# Side-chain requirements of a nanobody against a DUF2513 protein

The target is a DUF2513 domain-containing protein from Alteromonadales: MKRNWETVRSMLLAVEELEPTKALSLSDYEQDKKYEASYHAKLLYEAGLVNGTISQTLGNGPVHFTLRELTWKGHEFLDSIRNKNLWEKVKSTLSEKGGAMTFELIKTAAASLVKSSLD

The starting binder is a 120-residue nanobody (VHH): QVQLQESGGGLVQAGGSLRLSCAASGSINDDDAMGWYRQAPGKEREFVAGIFLEVIVNYADSVKGRFTISRDNDTVYLQMNSLKPEDTAVYYCAAASSRRRLLHGEADYWGQGTQVTVSS

In silico complex, binder last:
Amino acid sequence: MKRNWETVRSMLLAVEELEPTKALSLSDYEQDKKYEASYHAKLLYEAGLVNGTISQTLGNGPVHFTLRELTWKGHEFLDSIRNKNLWEKVKSTLSEKGGAMTFELIKTAAASLVKSSLD
Amino acid sequence: QVQLQESGGGLVQAGGSLRLSCAASGSINDDDAMGWYRQAPGKEREFVAGIFLEVIVNYADSVKGRFTISRDNDTVYLQMNSLKPEDTAVYYCAAASSRRRLLHGEADYWGQGTQVTVSS
Repeated sequence: MKRNWETVRSMLLAVEELEPTKALSLSDYEQDKKYEASYHAKLLYEAGLVNGTISQTLGNGPVHFTLRELTWKGHEFLDSIRNKNLWEKVKSTLSEKGGAMTFELIKTAAASLVKSSLD
Repeated sequence: QVQLQESGGGLVQAGGSLRLSCAASGSINDDDAMGWYRQAPGKEREFVAGIFLEVIVNYADSVKGRFTISRDNDTVYLQMNSLKPEDTAVYYCAAASSRRRLLHGEADYWGQGTQVTVSS
């Protein structure tokens, strides 16, 4: 399964909006979305963007997870992609360069676009 | 200004199905939450179902397993199966700037409502 940066963005937004003591979990997704959700939850956890738990799986179902909060790094990354108009420009800019989307390229593009818009 | 317009309500026998639709006129942010509330006569308006970012869903316990919410751009749908007389209510479409606000009944926009009547 490939990284889906829309799924990354949507999960980070959902975690940020959690009330205290609540979590984003596998049960918040419809059945046909559960595999993609668990894949990205694991990636966000491994990247240090969210705190929570990722259950171990026996390989026959989507991985259970609870995501409780963004880390400091998670907040900073989300700030680069939070604004929908900026996010669309970031995607467009990186697509025009023909490069793979990566965490660092997204942050760099977002920073450059914000600086340009302040002119 | 956003206006929400519900459709698909009506009279149905218990065990039947209805599909509600709600179309937004004007600009709804893709990141906004949309959903459904309902109000029976003499009762408070209560949460039914919500969808955030097209993939994250919430259901009231009383409808879980029977109702399915989905969203396509600025239109939200509620598929209602195995309807019971206690599902009889006016159903209101709602949109809010966040999932939390939608779940708390703090919607920015409300529809005028569509009547659903389930006969025994």

The site is largely helical. It combines a nonpolar patch at target L13 and A14, basic residues at R9 and K84, and acidic residues at E17, D28 and E30. The binder's CDR2 initially covers the patch and runs alongside target D28 to E30, while CDR1 meets the basic residues and CDR3 reaches E17, E19 and D28. Numbering is sequential along each chain and follows no antibody scheme.

All structures and effects described here come from comparing computed models of the interface, and none is measured. Each mutant is built on the running best, initially the starting design, and only replacements that improve on it are carried forward.

## CDR3 and the charged surfaces

R99F, in CDR3, is predicted to weaken binding. The arginine forms a salt bridge with target D28 and a backbone hydrogen bond to E17, whereas the mutant cannot be placed reliably on the target. Removing a positive charge from acidic surroundings is a plausible cause.

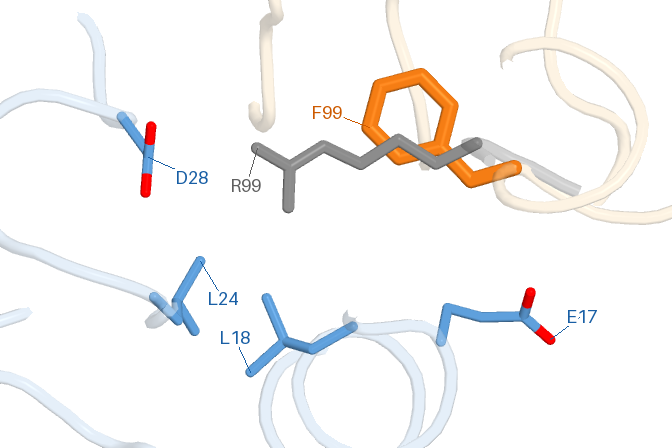
R99F is shown with the old side chain in gray, the new one in orange, and target E17, L18, L24 and D28 in blue. Only one of the repeated predictions is pictured each time, with dashes for its possible hydrogen bonds; a bond that most other predictions lack is treated as absent in the text.

D30Q+H104Y leaves predicted binding about the same. In CDR1, glutamine gives up the salt bridge to target K84. In CDR3, tyrosine keeps histidine's hydrogen bond to target E19 and adds packing against it. Either both changes matter little or they offset each other.

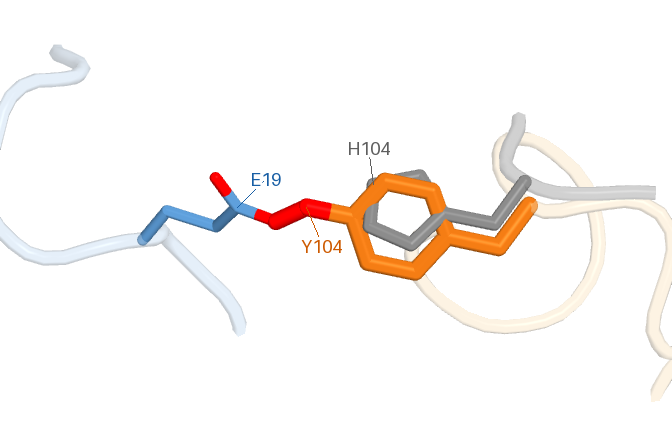
H104Y is shown beside target E19.

## CDR2 and the nonpolar patch

F52N+R99M is expected to hurt. Binder F52 originally rests against target L13 and A14, a surface poorly suited to polar asparagine, and methionine removes the charge at 99. The resulting complex is too uncertain to reveal new contacts, and either replacement could be responsible.

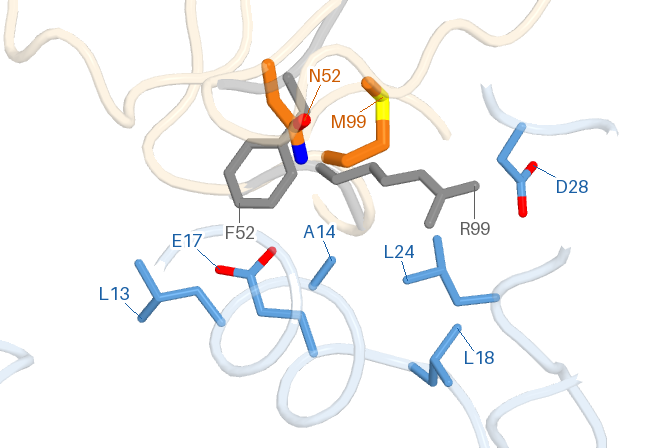
F52N+R99M is laid onto the earlier design's pose, with target L13, A14, E17, L18, L24 and D28.

F52L+V57L brings a predicted loss. Binder V57 pairs its backbone with that of target D28 and lies against E30. Both replacements stay hydrophobic, yet no dependable binding geometry emerges, suggesting that shape matters at one or both positions.

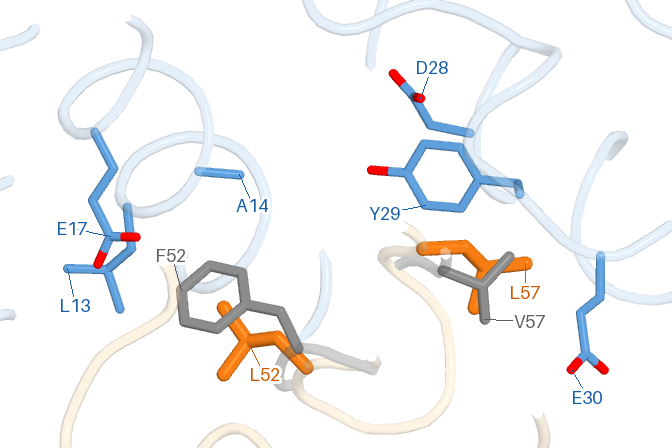
F52L+V57L is shown with target L13, A14, E17, D28, Y29 and E30.

The F52D mutant is predicted to bind more weakly. Its placement is uncertain, but exchanging an aromatic ring for a carboxylate probably sacrifices packing on target L13 and A14 and puts a charge against nonpolar surface.

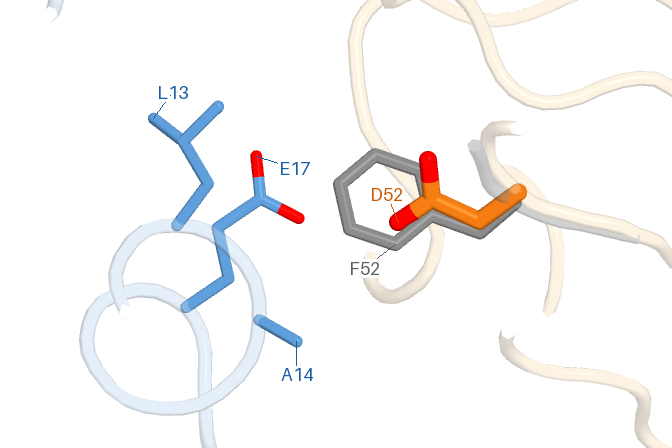
F52D is superimposed on the earlier design's pose near target L13, A14 and E17.

D31V+L53T makes little difference to predicted binding. Valine loses the salt bridge to target R9, and the smaller threonine keeps leucine's contact with S10 but no longer reaches L13. Neither lost contact appears essential in this combination.

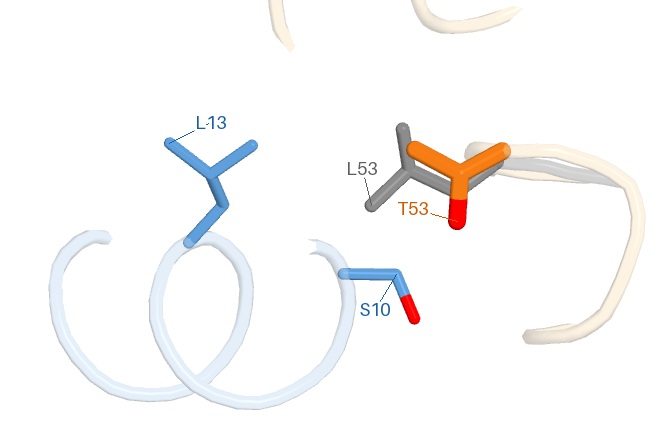
L53T is shown beside target S10 and L13.

L53F is predicted to strengthen binding, and this mutant becomes the running best. Phenylalanine lies against target S10 and L13, just as leucine does. Since the partners are unchanged, the benefit may come from a broader ring covering the helix more fully.

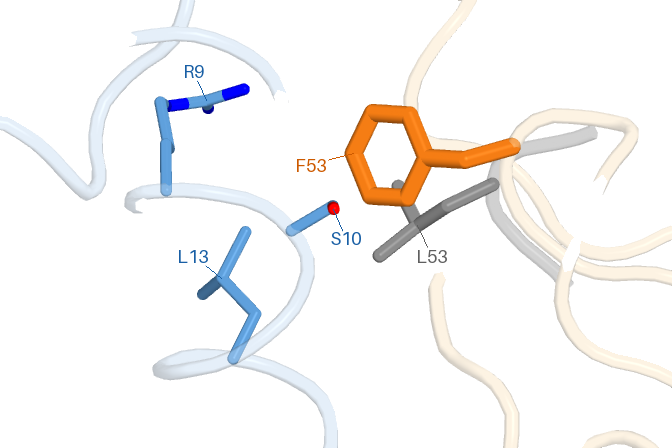
L53F is shown with target R9, S10 and L13.

Y59F+R99Q is expected to give a weaker binder. In the running best, binder Y59 only grazes target E30, and R99 brushes A14, L18, L24 and D28. Afterwards, F59 has no persistent partner and Q99 just reaches A14. Such faint contacts explain little, although the charge at 99 is again removed, this time along with the hydroxyl at 59.

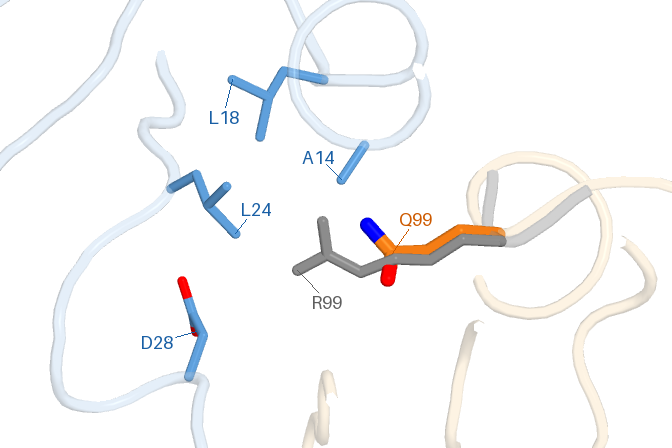
R99Q is shown among target A14, L18, L24 and D28.

F52K produces a large predicted loss. The ring it removes sits against target A14, and the mutant finds no convincing orientation. Taken with F52D, this suggests that the position tolerates neither sign of charge.

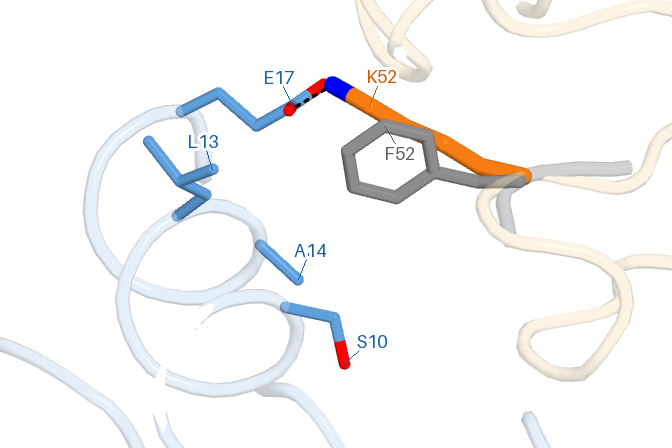
F52K is shown with target S10, L13, A14 and E17.

## The CDR2 tip and nearby charges

E54R+V55D is expected to help, and both replacements are carried forward. Binder E54 scarcely reaches target E30, whereas R54 lies against E6 and hydrogen-bonds to T7. D55 retains valine's packing with target Y29 and K33 but loses its backbone hydrogen bond to E30. Nearby, binder I56 gains contact with target L24, while F52 comes away from A14. Each new charge sits near an opposite one, which may contribute, but their effects cannot be separated here.

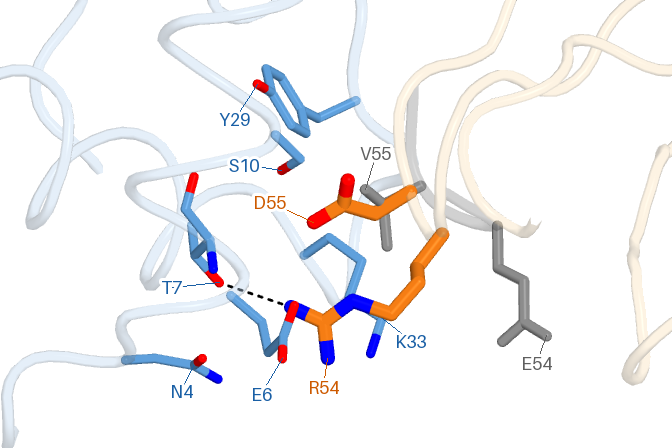
E54R+V55D is shown with target N4, E6, T7, S10, Y29 and K33.

D31E+F53P is predicted to weaken binding greatly. Beforehand, binder D31 forms a salt bridge with target R9, and F53 covers S10, L13 and A14; afterwards, the complex cannot be modelled with confidence. Proline is the likelier cause, since it removes the aromatic ring and constrains the backbone while glutamate preserves the charge, but neither is tested alone.

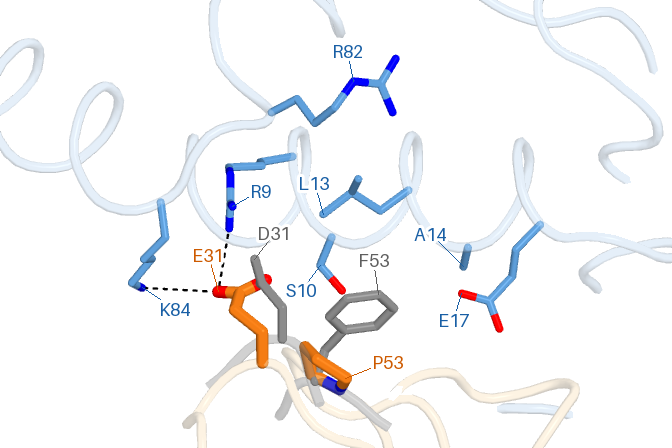
D31E+F53P is shown with target R9, S10, L13, A14, E17, R82 and K84.

With R54M, predicted binding is essentially unchanged, and the running best keeps arginine. Methionine loses the contacts with target E6 and T7. Elsewhere, binder N58 gains a hydrogen bond to target D28, and D55 leaves Y29. A positive charge at 54 therefore seems dispensable.

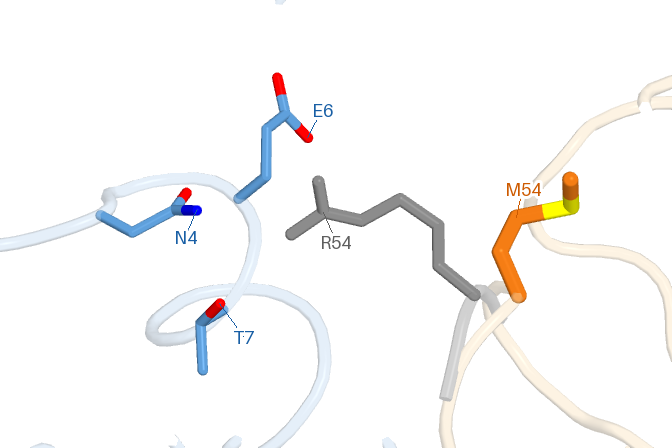
R54M is shown near target N4, E6 and T7.

Y59K+R99K yields a predicted gain and joins the running best. K59 forms a salt bridge with target E30 in place of tyrosine's hydrogen bond and packing. K99 stays positive but loses arginine's bonds to target E17 and D28, and binder R100 leaves E19. Meanwhile, binder F53 adds a backbone hydrogen bond to target S10 and packing with E17, and D55 gains a salt bridge to K33. Closer engagement of CDR2 may outweigh the lost CDR3 contacts, though neither lysine can be credited alone.

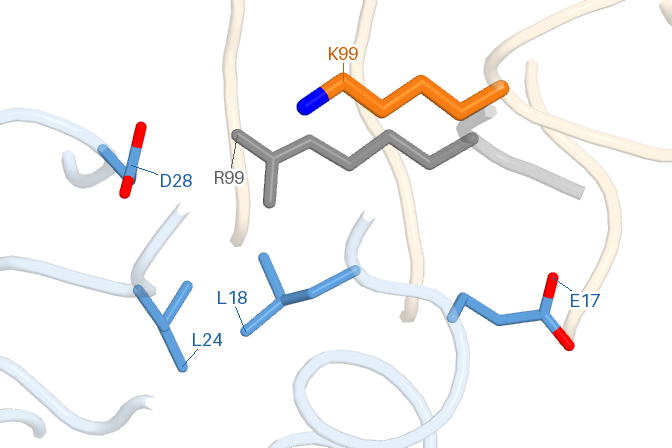
R99K is shown with target E17, L18, L24 and D28.

R54A is expected to hurt. Packing against target E6 disappears, as does the backbone hydrogen bond from binder F53 to target S10. Because methionine is tolerated without touching E6, that contact alone cannot explain the result. A long side chain may instead help support the loop's shape.

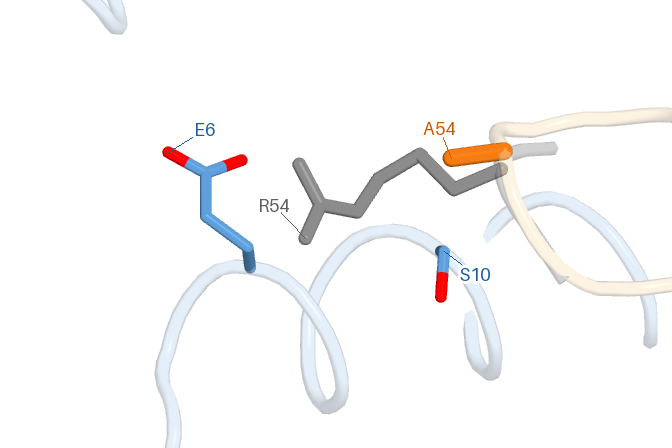
R54A is shown beside target E6 and S10.

## The periphery and the backbone pairing

N58H+K99R has no appreciable predicted effect. Neither residue at binder position 58 holds a lasting contact, and the restored arginine only skims target E17 and D28. This is consistent with either basic residue serving at 99.

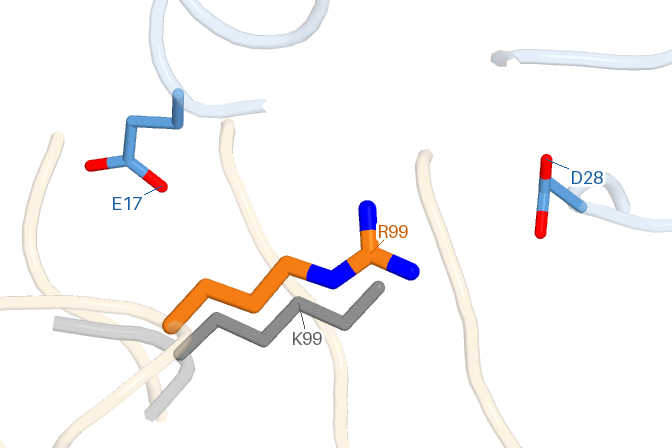
K99R is shown near target E17 and D28.

The N29S+D30T mutant is expected to bind about as well as the running best. Serine loses a marginal contact with target K84, and threonine substitutes a hydrogen bond for aspartate's salt bridge and packing there. This CDR1 salt bridge again appears replaceable.

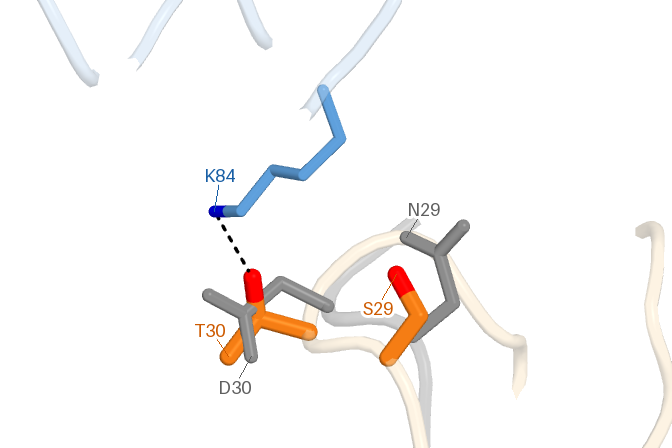
N29S+D30T is shown beside target K84.

V57H is predicted to weaken binding. Histidine preserves the backbone pairing with target D28 and the packing with Y29 and E30. It also adds packing with D28 and hydrogen bonds to E30 and the S27 backbone. These contacts do not account for the loss, which might reflect the cost of fitting a larger, polar ring into this space.

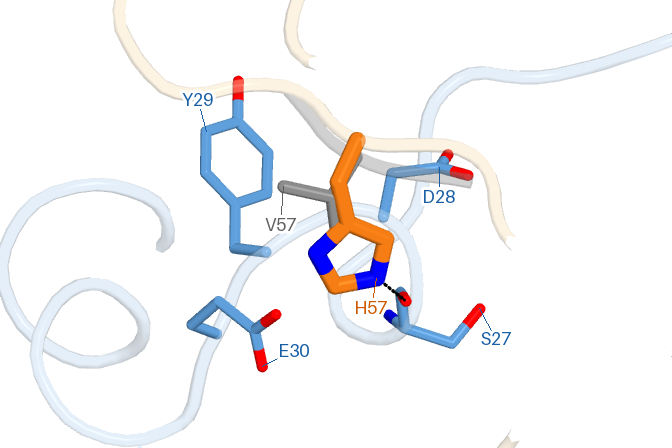
V57H is shown with target S27, D28, Y29 and E30.

## The interface as a whole

The best design overall carries L53F+E54R+V55D+Y59K+R99K: QVQLQESGGGLVQAGGSLRLSCAASGSINDDDAMGWYRQAPGKEREFVAGIFFRDIVNKADSVKGRFTISRDNDTVYLQMNSLKPEDTAVYYCAAASSKRRLLHGEADYWGQGTQVTVSS

It is predicted to bind far more tightly than the starting design, although confidence in its modelled interface is only moderate. CDR2 dominates the contacts, CDR1 retains its salt bridges to target R9 and K84, and binder framework residues T68 and I69 meet target E30.

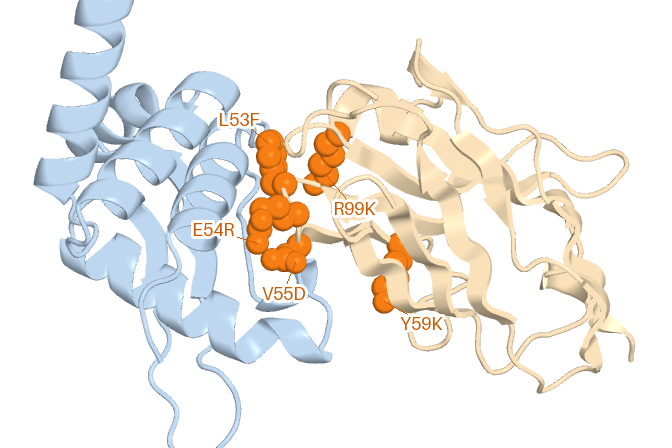
The final complex is shown with the target in pale blue, the binder in pale orange, and side chains that differ from the start as orange spheres.

The predictions favor a binder that engages this target mainly through CDR2. Its core is an aromatic residue at 53 over target S10, L13 and A14, isoleucine at 56 against L24 and Y29, and a compact valine at 57 beside the backbone pairing with D28. Around this core, they favor a long side chain at 54, aspartate at 55 near target K33, lysine at 59 near E30, and a basic residue at 99. The choices at 55 and 59 rest on paired replacements, and 56 is never varied. Binder positions 29 to 31 appear more permissive.

Phenylalanine is best retained at 52, although all its replacements are tested before it loses its direct packing. The predictions argue against a charge at 52, alanine at 54, histidine at 57 and, with less certainty about the cause, proline at 53 or a neutral residue at 99.